# Reshaping a minibinder against YciF

The surface we're looking at belongs to the bacterial protein YciF: a helical face rich in lysines, with some nonpolar side chains among them and a loop alongside. A 69-residue minibinder covered it with two helices and their connecting loop. Every structure and outcome here came from a model's prediction, not from an experiment.

The target: MSMNSLADAFYDELRDIYHAEKQLLKALPKMAKKASSEDLANAFKEHLEETKQHVERAEKAFEETGKAARAKKCEAMAGLIEEASQEMKEDADPDVMDAMLIALAQKVEHYEIATYGTLCTWAKKLGYTSAHSLLGENLNDEEQADKKLTKLAKKKINAAAMA

The starting binder: NADAALTASSIAVFDALSAEIDEALDIEDEAPEDDYDTPNGARDQFDILLKEHLKEFEDWDVRTKKLKQ

The predicted pose of the binder on its target:
């Protein structure tokens, strides 16, 4: 694909994050089942429901581009999820596994925060008002999920230190 | 015990569905335009597998809560 304009860059990156969200729909249930802390498992379940909405909003955000809502493989997210998959196979103390799951989840959230932040800036510049609003909702959800995970991480770190 | 057996069985089904979803995502990424967003096209195949995956997760969650009661 030829990258000749900001609109081309926006479409390409929107396709990329759309694929990334689809990958997360598969990964989040597995992470929820792996979590030993009920608070952590519930955080993953809640984020799964948010991620369903993120896919729908991303699909709608394509409308102002005038191009098909078509996913493009997100290699960055695939790499993050592969690391998560490998770590979930490790024989680890349940509290240590929970700490590792939070760390992996936060890497995912920060990737999405960066991407949605960029897309929101570009959508505003392009005059894609609907996409700006939709992707801004996704950005806010990812920022809140990251804050929740930070809170859980501080709680789990303290528990592990007391063991 | 029954709790451990149910959890292990759910994980095995989940892993199988996860692999099918990975394959469907690869097919969706590479599908021709006329085989992508059509009935039974690549996008529909992903959606079907995802729905099954999420259904298995929901069933696991319900069964796990019942066993804790």
């Amino acid at each position: 694909m030829s990258m000749n304009s900001l609109a081309d860059a926006f479409y390409d990156e929107l396709r990329d994050i759309y694929h990334a969200e689809k990958q997360l729909l598969k990964a989040l249930p597995k992470m929820a089942k792996k979590a030993s802390s009920e608070d952590l498992a519930n955080a993953f379940k809640e984020h799964l429901e948010e991620t369903k909405q993120h896919v729908e909003r991303a699909e709608k955000a394509f409308e102002e581009t005038g191009k098909a809502a078509r996913a493009k493989k997100c290699e960055a997210m695939a790499g993050l999820i592969e690391e998560a998959s490998q770590e979930m196979k490790e024989d680890a103390d349940p509290d240590v596994m929970d700490a590792m799951l939070i760390a992996l989840a936060q890497k995912v959230e920060h990737y999405e925060i960066a991407t949605y932040g960029t897309l929101c800036t570009w959508a505003k510049k392009l005059g894609y008002t609907s996409a700006h609003s939709l992707l801004g909702e996704n950005l806010n959800d990812e920022e809140q999920a990251d804050k929740k995970l930070t809170k859980l991480a501080k709680k789990k770190i303290n528990a592990a230190a007391m063991a | 015990n029954a709790d451990a057996a149910l959890t292990a069985s759910s994980i095995a089904v989940f892993d199988a569905l996860s692999a099918e979803i990975d394959e469907a995502l690869d097919i969706e990424d590479e599908a021709p335009e006329d085989d992508y967003d059509t009935p039974n096209g690549a996008r529909d195949q992903f959606d079907i597998l995802l729905k099954e995956h999420l259904k298995e997760f929901e069933d696991w969650d319900v069964r796990t809560k019942k066993l804790k009661q």

Each candidate carried substitutions in the binder and was compared with the parent sequence, meaning the best design up to that point.

## A31E/W60D

Ala31 made a backbone hydrogen bond to target Arg70, and Trp60 rested against target Lys33. Predicted binding after A31E/W60D deteriorated. The candidate had no reliable placement on YciF. Losing the tryptophan ring may have mattered, but I can't separate the two substitutions.

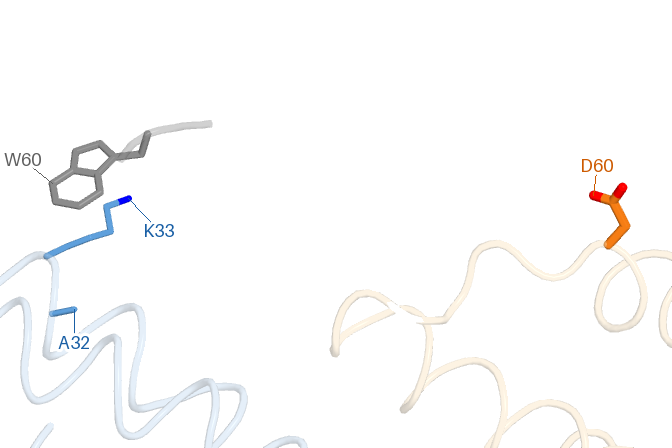
W60D laid onto the parent's pose, with the old side chain gray, the new one orange, and target Ala32 and Lys33 blue. Throughout, dashed lines are the polar contacts of just the one model drawn; only those that persist from model to model count as bonds in the text.

## F57V/K68R

Phe57 nestled among target Pro29, Ala32, Lys33, Lys45 and Leu48, while Lys68 had no regular partner. I'd call F57V/K68R a loser for predicted binding. No clear arrangement emerged, and I suspect valine was too small to span the ring's patch.

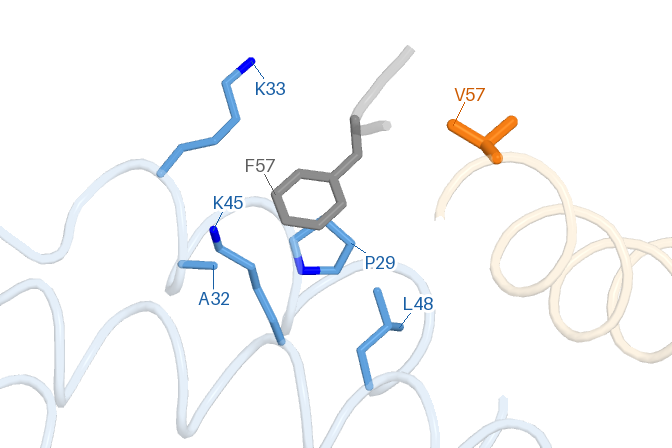
F57V overlaid on the parent's pose, with target Pro29, Ala32, Lys33, Lys45 and Leu48.

## F14D

On the first helix, Phe14 lay across target Pro29, Lys30 and Lys33. For F14D, computed binding was lower, and the docking became uncertain. An acid beside lysines sounds attractive, but lysines also have long hydrocarbon stems, which probably preferred a nonpolar neighbor here.

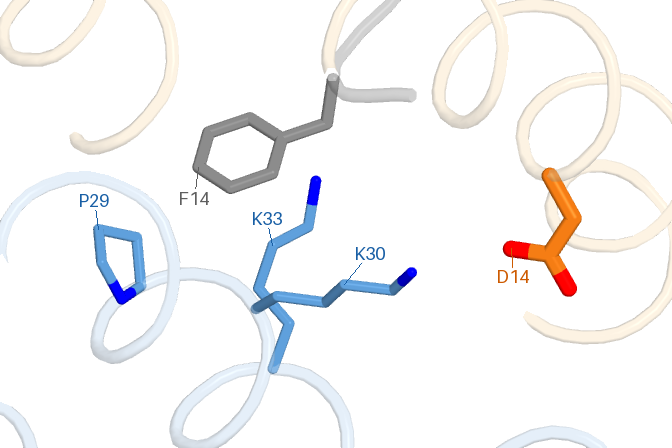
F14D overlaid on the parent's pose, with target Pro29, Lys30 and Lys33.

## D15Q/D61E

Asp15 grazed target Lys30, and Asp61 packed against target Lys45 in a salt bridge. Incorporating D15Q/D61E reduced predicted affinity. Without a dependable structure, I can only suggest that the lost charge or the longer acid fitted these lysines less well.

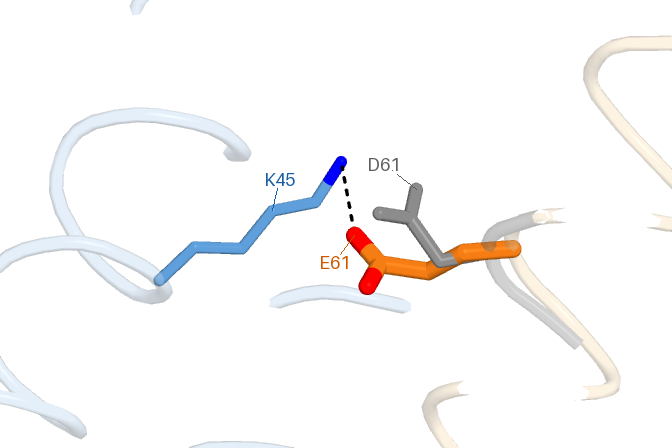
D61E beside target Lys45.

## F14M

Back to Phe14, against target Pro29, Lys30 and Lys33. Modelled binding after F14M remained comparable, so the parent sequence stayed. Methionine touched all three residues, suggesting that a flexible nonpolar chain could stand in for the ring where aspartate could not.

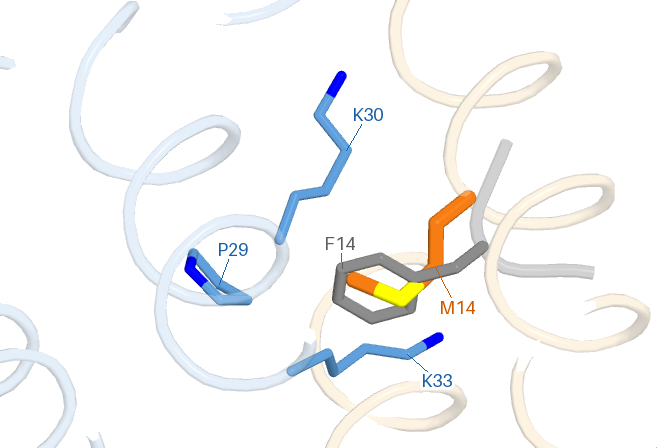
F14M with target Pro29, Lys30 and Lys33.

## F14I/F57D

This candidate replaced both phenylalanines, which shared target Pro29 and Lys33 from separate helices. I'd call F14I/F57D a loser for computed binding. It found no convincing position, plausibly because Asp57 brought charge to a nonpolar patch, though Ile14 may have contributed.

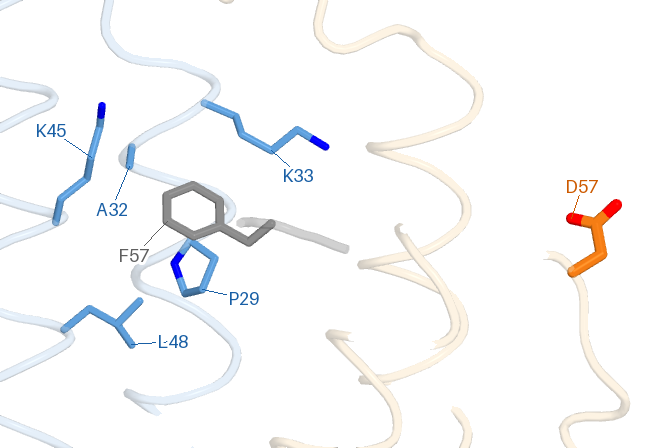
F57D overlaid on the parent's pose, with target Pro29, Ala32, Lys33, Lys45 and Leu48.

## E58Q

Glu58, on the second helix, only brushed target Lys52. For E58Q, predicted binding was steady, and the substitution was left behind. Glutamine made no lasting contact, so the charge apparently mattered little in this parent.

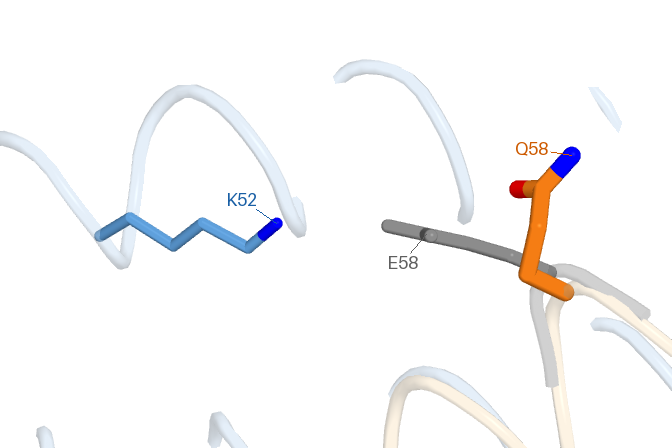
E58Q near target Lys52.

## H53Y

His53, on the second helix, leaned on target Lys26 and hydrogen-bonded to its backbone. Incorporating H53Y boosted predicted affinity, giving a new parent sequence. Tyrosine kept both interactions and also reached target Pro29, so its larger ring probably covered the surface more fully. Elsewhere, binder Ser18 gained hydrogen bonds to target Lys26 and Lys30.

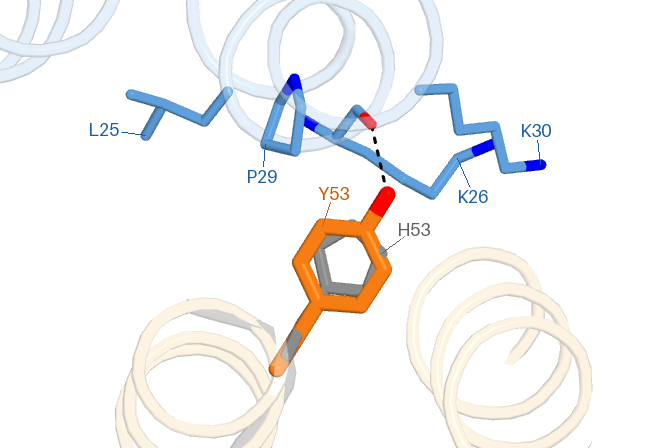
H53Y with target Leu25, Lys26, Pro29 and Lys30.

## S18K

That same Ser18, on the first helix, now linked target Lys26 and Lys30. Predicted binding after S18K deteriorated sharply, with no trustworthy complex. A long, positive side chain between two lysines likely brought both repulsion and crowding.

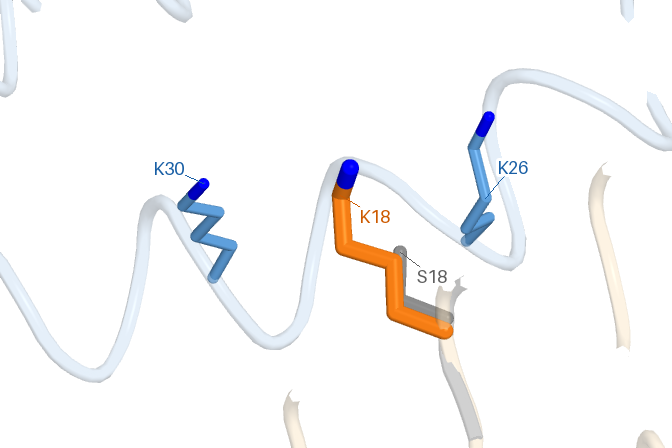
S18K with target Lys26 and Lys30.

## A31L/R43W

Both positions faced the target's loop, where Ala31 hydrogen-bonded to target Arg70 and Arg43 to the backbone of target Ala69. I'd call A31L/R43W a loser for modelled binding. Trp43 did pack against target His19, Lys22 and Ala71, but Leu31 hardly reached Arg70. Binder Glu28 also lost its salt bridge to Lys22, and binder Leu25 its packing there, so the new contacts may have cost more than they returned.

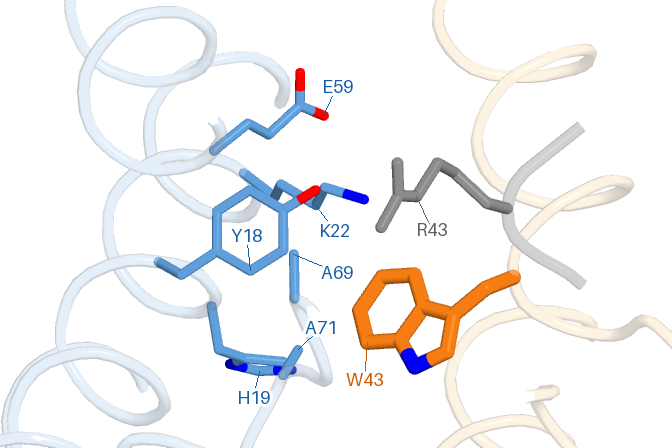
R43W among target Tyr18, His19, Lys22, Glu59, Ala69 and Ala71.

## D22Q/Y53D

Asp22 formed a salt bridge with target Lys26, while Tyr53 held that lysine's backbone and covered target Pro29. For D22Q/Y53D, computed binding was far lower. The placement was unresolved, perhaps because two grips on one lysine went at once.

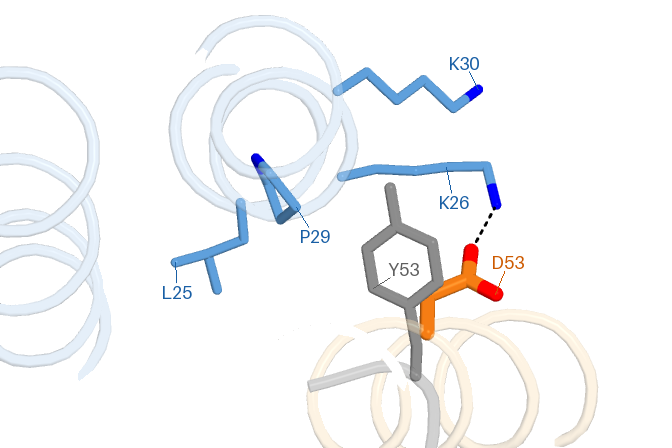
Y53D with target Leu25, Lys26, Pro29 and Lys30.

## E30D

Glu30, at the end of the first helix, skimmed target Arg70. Incorporating E30D did not appreciably alter predicted affinity, and the parent sequence stood. Aspartate made the same glancing contact, consistent with a peripheral position.

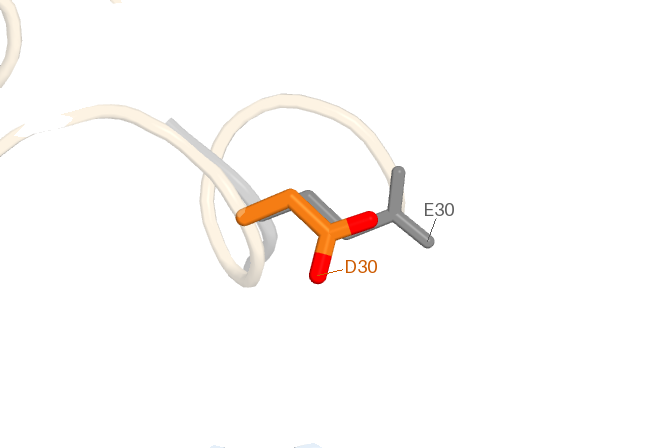
E30D, with no target residue near enough to draw.

## L50D

On the second helix, Leu50 met the target's Leu25. Modelled binding after L50D deteriorated severely, leaving no settled arrangement. Pressing a carboxylate against leucine strips away water without offering a partner, which was the likely penalty.

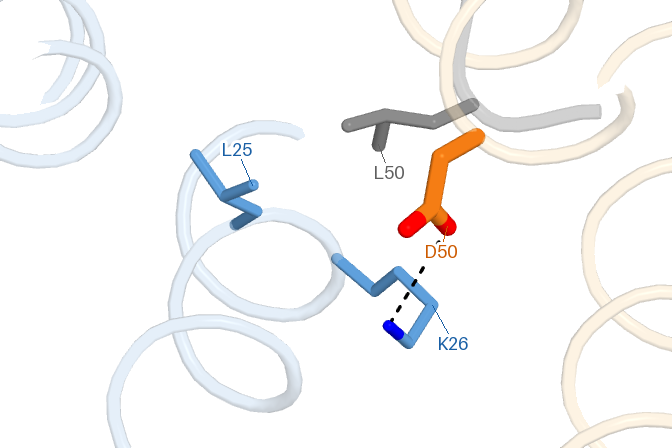
L50D with target Leu25 and Lys26.

## L50T

Take the same Leu50, against target Leu25, and try threonine. I'd call L50T neutral for predicted binding, and it wasn't kept. Threonine preserved the contact, and binder Phe46 joined in. Since a small side chain was tolerated, aspartate's trouble was probably its charge.

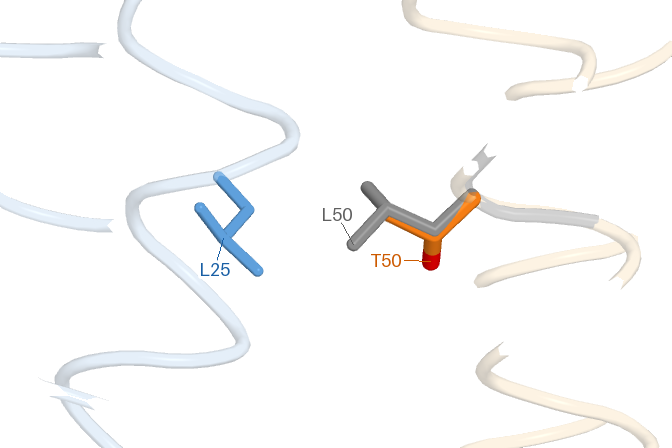
L50T beside target Leu25.

## S18D/L50I

Ser18 hydrogen-bonded to target Lys26 and Lys30, and Leu50 touched target Leu25. For S18D/L50I, predicted binding was higher, and this became the parent sequence. Asp18 formed salt bridges with both lysines, while Ile50 maintained the nonpolar contact. Charge pairing is a tempting explanation, but neither substitution was tried alone.

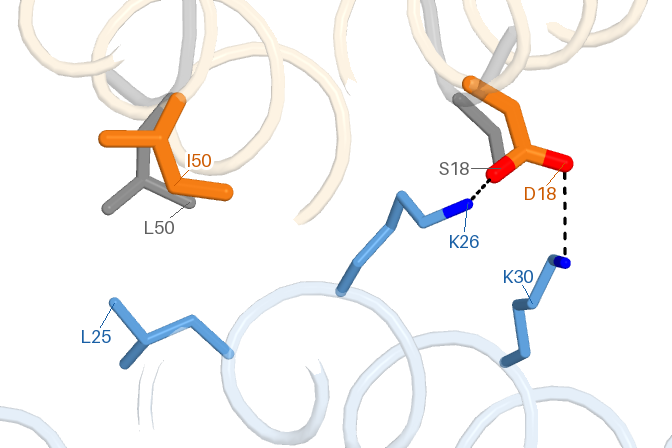
S18D/L50I with target Leu25, Lys26 and Lys30.

## P39I

Pro39 sat early in the second helix, without a consistent target contact. Incorporating P39I boosted predicted affinity greatly, and it was carried forward. Isoleucine packed against target Arg70, and binder Glu28 gained packing and a backbone hydrogen bond there, while binder Tyr36 let go of the target's loop. I'd infer that isoleucine supported the arginine's stem, although removing proline may also have steadied the helix.

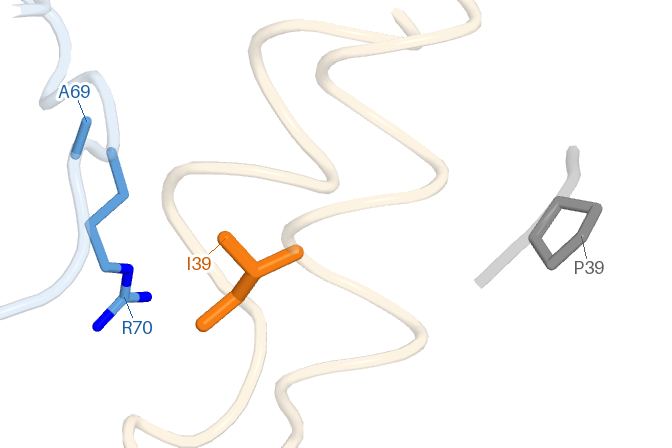
P39I with target Ala69 and Arg70, the old binder laid onto the new pose.

## F14M/D18S

In this parent, Phe14 rested on target Lys33, and Asp18 bridged target Lys26 and Lys30. Computed binding after F14M/D18S improved, and both were kept. Met14 stayed on Lys33, Ser18 hydrogen-bonded to Lys26, and binder Asp15 picked up a salt bridge to Lys30. That may have compensated for losing Asp18, but the contacts don't fully explain the gain, and F14M alone had been neutral earlier.

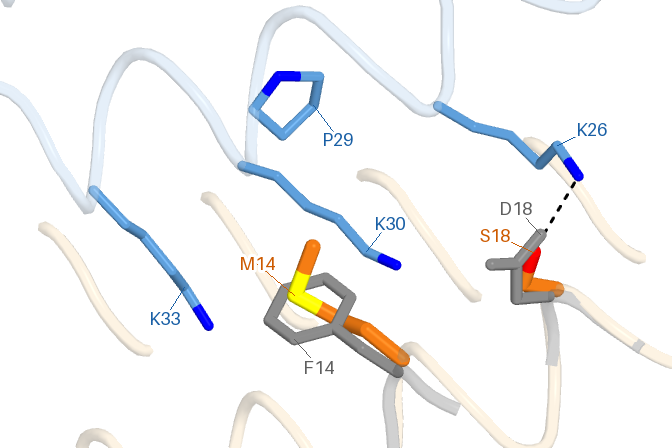
F14M/D18S with target Lys26, Pro29, Lys30 and Lys33.

## R43K/Y53E

Arg43 paired with target Glu59 and held the backbone of target Ala69, while Tyr53 covered target Lys26 and Pro29. I'd call R43K/Y53E a heavy loser for predicted binding. No credible docking remained. Both candidates with an acid at binder position 53 fared badly, which points toward the missing ring, though each carried a second substitution.

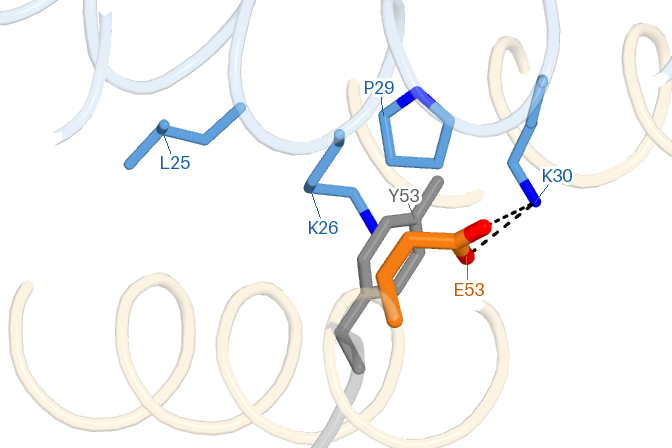
Y53E with target Leu25, Lys26, Pro29 and Lys30.

## F14M/P39I/L50I/H53Y

The best design overall carried these four substitutions. Its predicted binding was far better than the starting binder's, and its interface was modelled with confidence.

Its sequence: NADAALTASSIAVMDALSAEIDEALDIEDEAPEDDYDTINGARDQFDILIKEYLKEFEDWDVRTKKLKQ

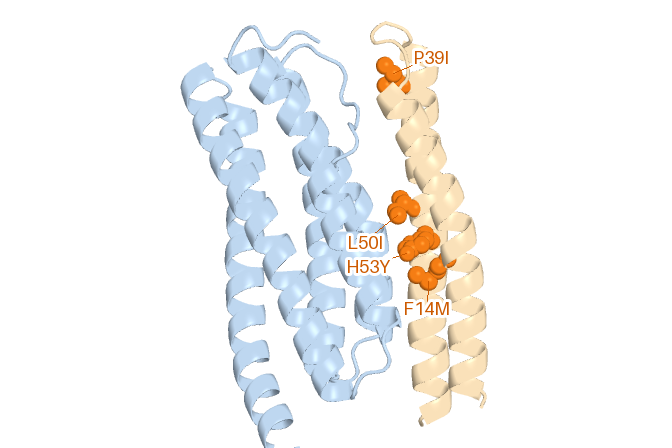
The final complex, with the target pale blue, the binder pale orange and the side chains changed by F14M/P39I/L50I/H53Y as orange spheres.

So what did YciF want? The predictions favored uncharged packing in the middle of the interface: Phe57 on the patch around target Pro29 and Leu48, Tyr53 across target Lys26 and Pro29, methionine or phenylalanine at binder position 14, and isoleucine, leucine or threonine at binder position 50. At the target's loop, they strongly favored Ile39 against Arg70.

Around that core, the favored design met positive charges with acids. Binder Asp15, Asp22, Glu28, Asp29 and Asp61 paired with target Lys30, Lys26, Lys22, Arg15 and Lys45, respectively, though none of these pairs was tested alone. Binder position 18 accommodated serine or aspartate.

As for what to avoid in the binder, the predictions argued against lysine at 18 and aspartate at 14 or 50. Less directly, through paired substitutions, they argued against giving up the rings at 53, 57 and 60. Even on this lysine-rich surface, they favored keeping acids out of the positions that did the nonpolar packing.